# Fitting a minibinder to a bacterial mobilisation domain protein

We begin with a 65-residue minibinder lying against a largely helical surface of its target, a bacterial mobilisation domain-containing protein. Every structure and binding effect here is computed, and nothing is measured.

The target sequence: MTNRFRNERIEIKLTKEEKEVFEKKMKLANCKTMSHFLRKCVLEKEIYVVDLEPFRNLQWLLSNATNNINQIAKATYTTGVIYKNEIESMNKQIEKLSKEILQIHSLLLNKSKESSGD

The starting binder: QSLAELWQENFERLKKGGSEDEAAEAARQLLEAGRASGDIDEIELAKIMALFLFLVVRFQQLANQ

The binder's third helix supplies most of the interface. Its L45, I48, F52, L55 and F59 follow a hydrophobic strip that runs from target F55 and L108, past I101, to I69 and M90. Alongside, the binder's first helix rests W7 and F11 on the target and extends K15 into a salt bridge with target E95.

We build each mutant on the best design so far and compare the two. We call that design the reference, and for now it is the starting binder.

## L62W + Q65W

We first put tryptophans at binder positions 62 and 65, and the mutant underperforms in silico. In the reference, binder L62 meets target A73 near the end of the third helix, while the terminal Q65 just grazes target T76. The mutant cannot be placed reliably, so we have no new contacts to read. The large rings may be hard to accommodate, but we cannot blame either one alone.

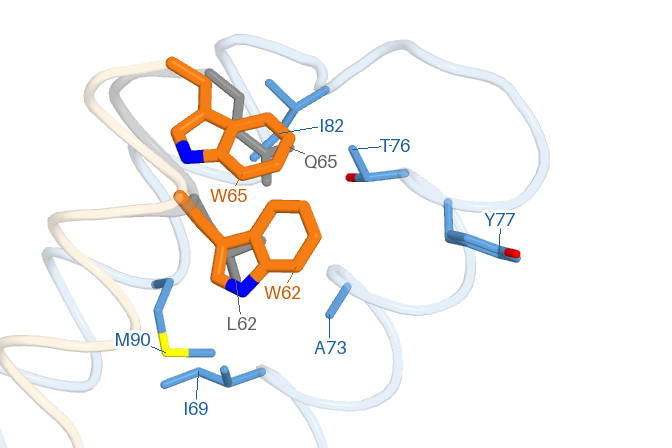
Binder L62W + Q65W near target A73, T76 and Y77, with old side chains in gray, new ones in orange and target residues in blue. The close-ups each come from a single predicted structure, whose polar contacts are dashed; some don't hold up in repeat predictions, and the text doesn't count them.

## L45M

L45M, in the third helix, is predicted to strengthen binding. The leucine sits among target F55, I104, H105 and L108, and methionine exchanges the L108 contact for one with L58. Target H105 also gains packing from binder E42 while losing binder A4. A flexible, unbranched chain plausibly settles more easily into this mostly hydrophobic patch. We carry M45 forward.

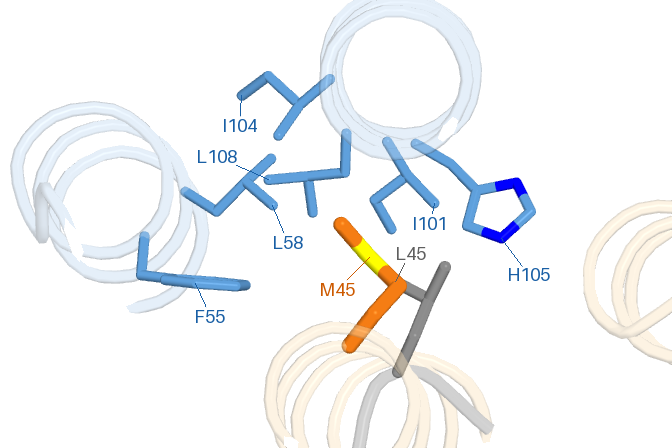
Binder L45M among target F55, L58, I104, H105 and L108.

## L51Q

With L51Q, midway along the same helix, the modelled interface improves. Both side chains lie against target L62, and farther along, the binder's own L62 picks up target M90. Glutamine may suit a partly exposed position, touching the target with its carbons while offering its amide to water, though the contacts do not really explain the gain. The reference now carries L45M + L51Q.

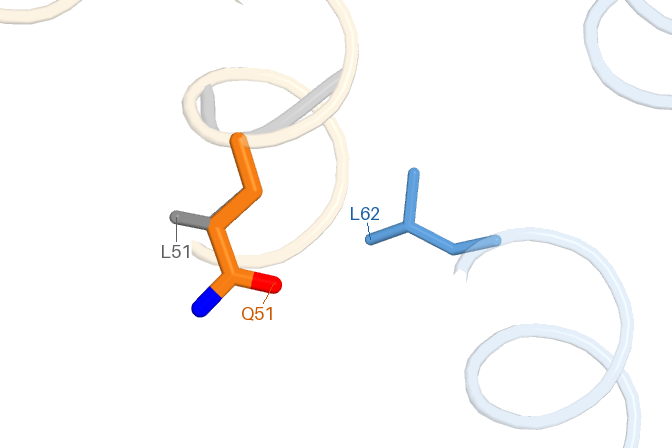
Binder L51Q beside target L62.

## F59I + L62V

Next comes F59I + L62V, which is predicted to bind worse. Isoleucine keeps the phenylalanine's contacts with target M90 and I94 and trades N91 for I69. Valine holds target A73 and M90 but loses the leucine's reach to I72, T76 and I82. Shrinking both side chains probably leaves this end underfilled, although we cannot separate their effects.

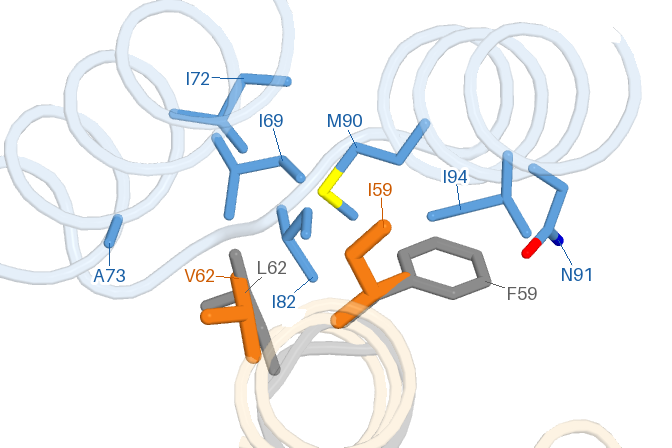
Binder F59I + L62V with target I69, I72, A73, I82, M90 and I94.

## L3V + I40L

The modelled interface deteriorates with L3V + I40L. Binder L3, in the first helix, touches target H105, and binder I40, in the third, touches target Y48. Neither replacement maintains a steady contact, and binder E42 also loses its packing against target H105. Both mutations preserve hydrophobic character, so length or branching seems to matter at one or both positions.

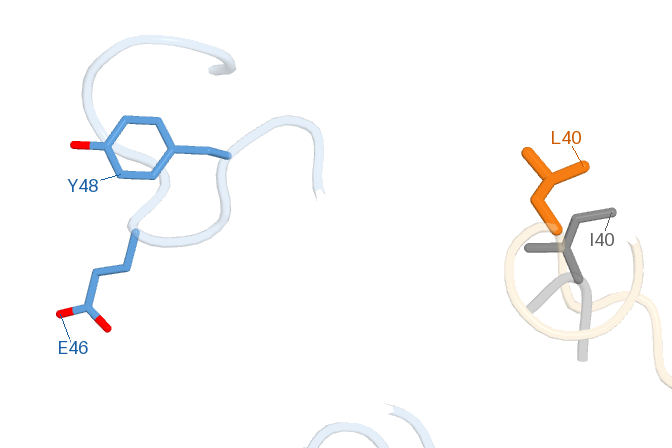
Binder I40L near target E46 and Y48.

## I48V

I48V leaves predicted binding about where it is. The isoleucine touches target F55 and L58, whereas valine, one carbon smaller, retains only L58. This part of the third helix apparently tolerates a little less hydrophobic bulk. With no gain, the reference keeps I48.

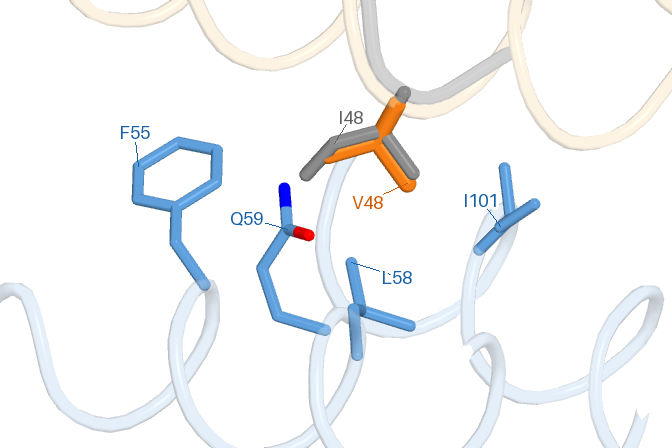
Binder I48V facing target F55, L58, Q59 and I101.

## E42Y

E42Y, early in the third helix, is predicted to weaken binding. Glutamate both lies against target H105 and hydrogen-bonds to it, while tyrosine leans on target L108 instead. Binder L3 loses target H105 too, and binder M45 loses target L58. There are gains, including a salt bridge from binder D41 to target K111, but they appear insufficient. We can infer that the histidine is better served by a compact hydrogen-bond acceptor.

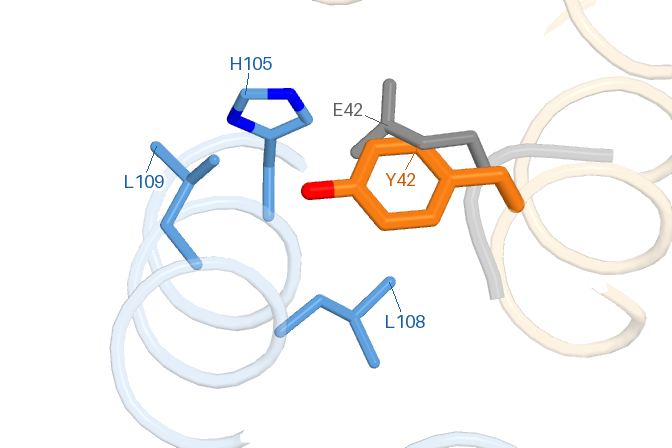
Binder E42Y beside target H105, L108 and L109.

## L55A

When we make L55A, the mutant underperforms in silico. The leucine reaches from the third helix to target A65, T66 and I69. Alanine's lone methyl group only brushes target L62, T66 and I69. Binder F59 picks up target I69, but that probably cannot replace the hydrophobic surface the leucine buries. L55 stays.

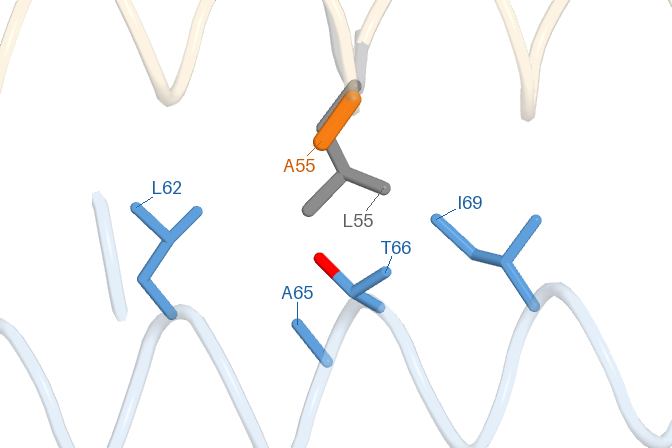
Binder L55A opposite target L62, A65, T66 and I69.

## D41Y + F59W

Now we combine D41Y + F59W, at opposite ends of the third helix, and the mutant is predicted to bind far better. Tyrosine keeps the aspartate's contacts with target F55 and L108 and adds V50, putting a ring in place of a charge among hydrophobic neighbours. Tryptophan keeps the phenylalanine's contacts with target M90 and I94, extends to I69, I72 and I87, and hydrogen-bonds to N91.

Meanwhile, binder I48 shifts from target F55 toward L62 and I101, and binder K15 gives up a hydrogen bond to target N91. Both mutations plausibly bury more surface, so the credit belongs to the pair. They join M45 and Q51 in the reference.

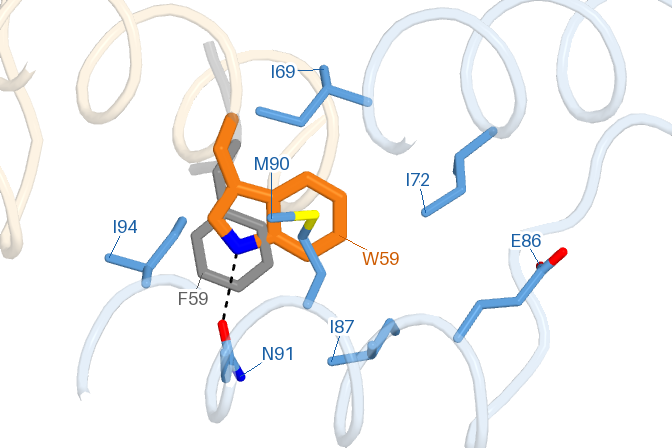
Binder F59W among target I69, I72, I87, M90, N91 and I94.

## F52H

F52H performs about as well as the new reference in silico. From the middle of the third helix, phenylalanine touches target L62, I94, L97, S98 and I101. The smaller, more polar histidine retains only L97 and I101. The lost contacts seem to contribute less than their central location would suggest. We keep F52.

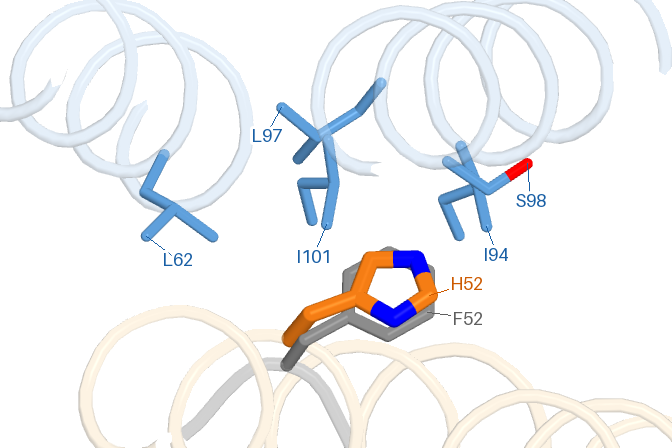
Binder F52H with target L62, I94, L97, S98 and I101.

## F52Y

With F52Y, the modelled interface deteriorates. Tyrosine preserves all of the phenylalanine's contacts and even adds a hydrogen bond to the backbone of target I94. Nearby, however, binder I48 loses target Q59, L62 and I101 while regaining F55. Making room for the hydroxyl may disturb the surrounding packing, or the new bond may fail to repay the cost of taking that group out of water.

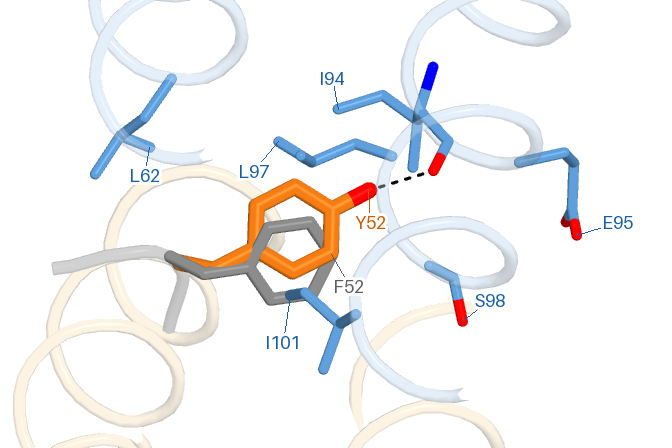
Binder F52Y near target L62, I94, E95, L97, S98 and I101.

## F52T + L62V

Pairing F52T + L62V makes little difference to predicted binding. Threonine keeps only target L97 and I101 from the ring's contacts, and valine keeps target A73 while releasing I72 and I82. Binder F11 and K15 gain packing against target E95, which may compensate. So valine at binder position 62 can be tolerated, at least alongside T52 and W59. The reference is unchanged.

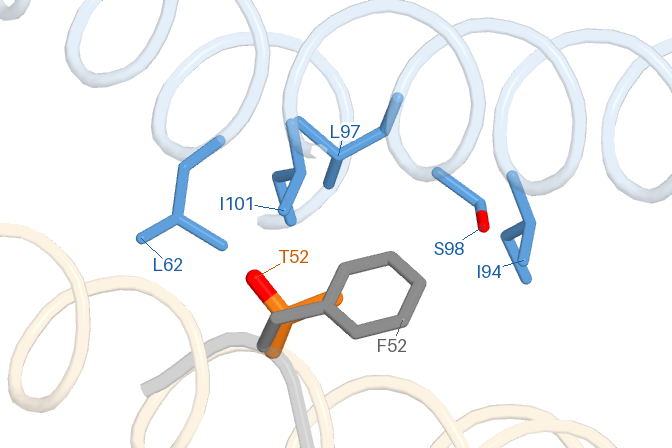
The F52T mutation of this binder pair, with target L62, I94, L97, S98 and I101.

## R58K

The modelled interface holds steady with R58K, late in the third helix. Like arginine, lysine lies against target I69 and hydrogen-bonds to target N70. Each offers a carbon stem ending in a positively charged donor, which probably explains why either serves. R58 remains in the reference.

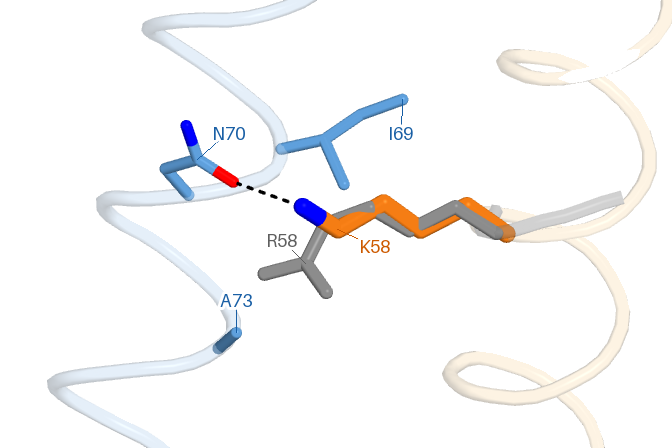
Binder R58K beside target I69, N70 and A73.

## W59N

W59N is predicted to bind worse. Asparagine still hydrogen-bonds to target N91 and touches I69 and I94, but it loses the tryptophan's contacts with I72, I87 and M90. Since the hydrogen bond survives, the likely cost lies in leaving a small polar group in a broad hydrophobic patch.

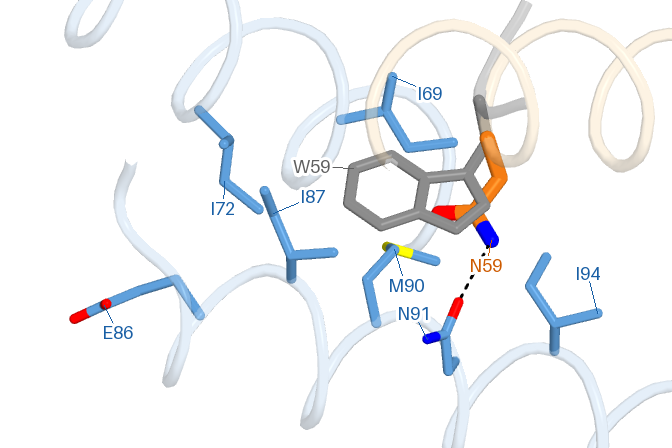
Binder W59N among target I69, I72, I87, M90, N91 and I94.

## W59L

W59L roughly matches the reference in silico. Leucine touches target I69, M90 and N91, giving up I72, I87, I94 and the hydrogen bond, and binder L62 loses target I82. Set beside asparagine, this suggests that hydrophobic character matters more here than that bond or sheer size. It also cautions us against crediting tryptophan alone for the gain from D41Y + F59W. We retain W59.

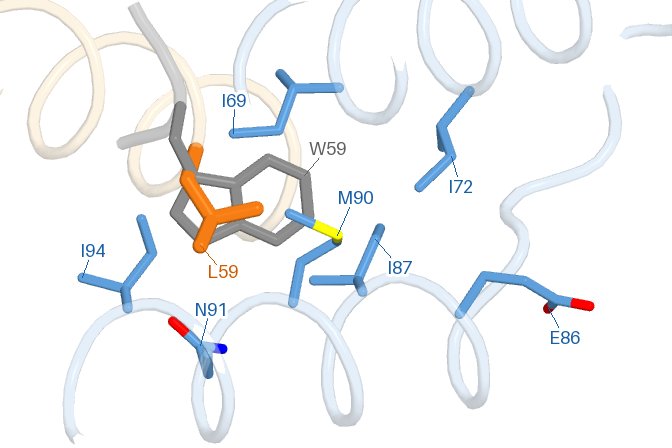
Binder W59L facing target I69, I72, I87, M90, N91 and I94.

## F52T

On its own, F52T is predicted to bind about as well as the reference. Threonine again holds target L97 and I101 while losing L62, I94 and S98. Its neighbours may take up the slack, since binder W7 gains a hydrogen bond to target S98 and binder L55 reaches target L62. The mutation is not carried forward.

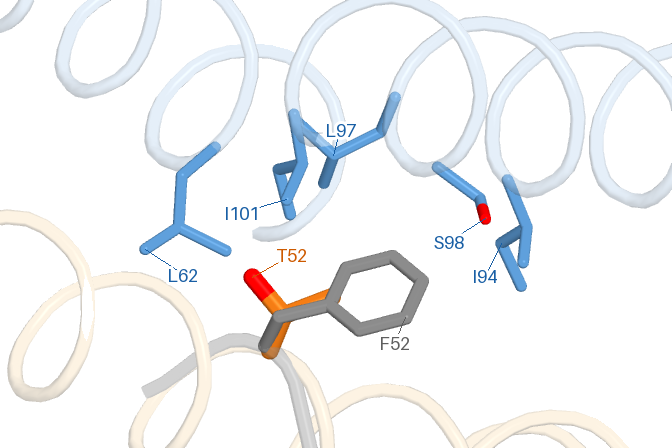
Binder F52T alone, near target L62, I94, L97, S98 and I101.

## F52L

F52L brings no clear change in predicted binding. Leucine preserves the contacts with target L62, L97 and I101 but drops I94 and S98, and binder W7 again hydrogen-bonds to target S98. Together with histidine and threonine, this suggests that the position accepts smaller side chains more readily than an extended ring. The reference keeps its phenylalanine.

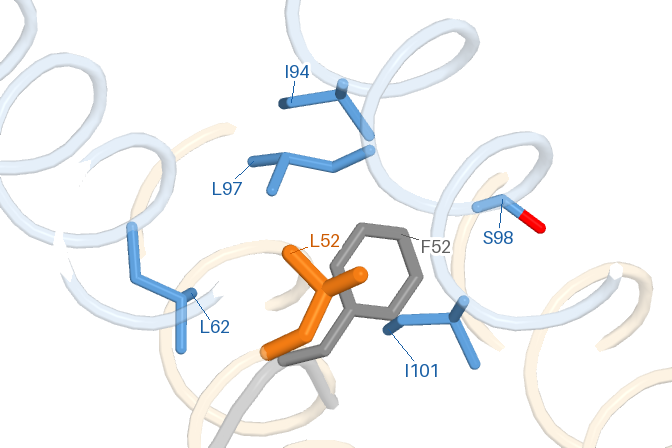
Binder F52L opposite target L62, I94, L97, S98 and I101.

## D41Y + L45M + L51Q + F59W

The best design in this series carries D41Y + L45M + L51Q + F59W. It outperforms the starting binder in silico by a wide margin, and its interface is modelled with confidence.

Its sequence: QSLAELWQENFERLKKGGSEDEAAEAARQLLEAGRASGDIYEIEMAKIMAQFLFLVVRWQQLANQ

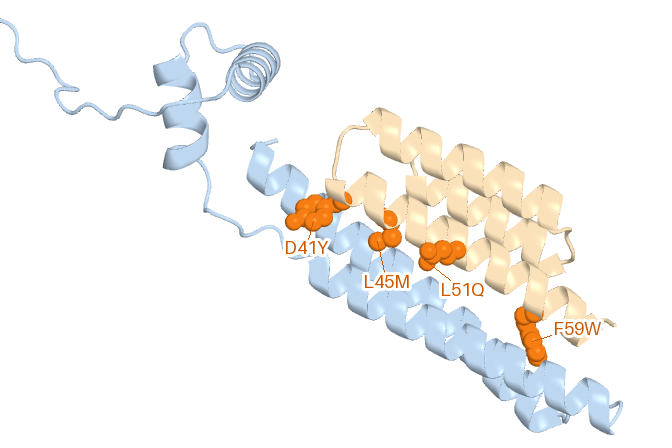
The whole final complex, with the target in pale blue, the binder in pale orange and the side chains of D41Y + L45M + L51Q + F59W as orange spheres.

So what does this target want from a binder? The predictions favor a long helix that covers its hydrophobic strip from end to end. At one end, that means flexible M45 against target F55, L58 and I104, with Y41, tested only together with W59, reaching target V50. In the middle, binder position 55 does better with leucine than alanine, while 48 accepts isoleucine or valine. At the other end, position 59 calls for a substantial hydrophobic side chain, tryptophan or leucine, against target I69 and M90. Binder W7, F11, K15 and M49 also make contact, though no mutant tests them.

Among polar residues, the predictions favor glutamate at binder position 42 for target H105, arginine or lysine at 58 for target N70, and glutamine over leucine at 51. Position 52 is permissive, accepting phenylalanine, leucine, histidine or threonine.

They disfavor tyrosine at binder positions 42 and 52, alanine at 55 and asparagine at 59, along with the pairs L62W + Q65W, F59I + L62V and L3V + I40L. In these models, an added or preserved hydrogen bond is no guarantee of good binding when the hydrophobic packing around it suffers.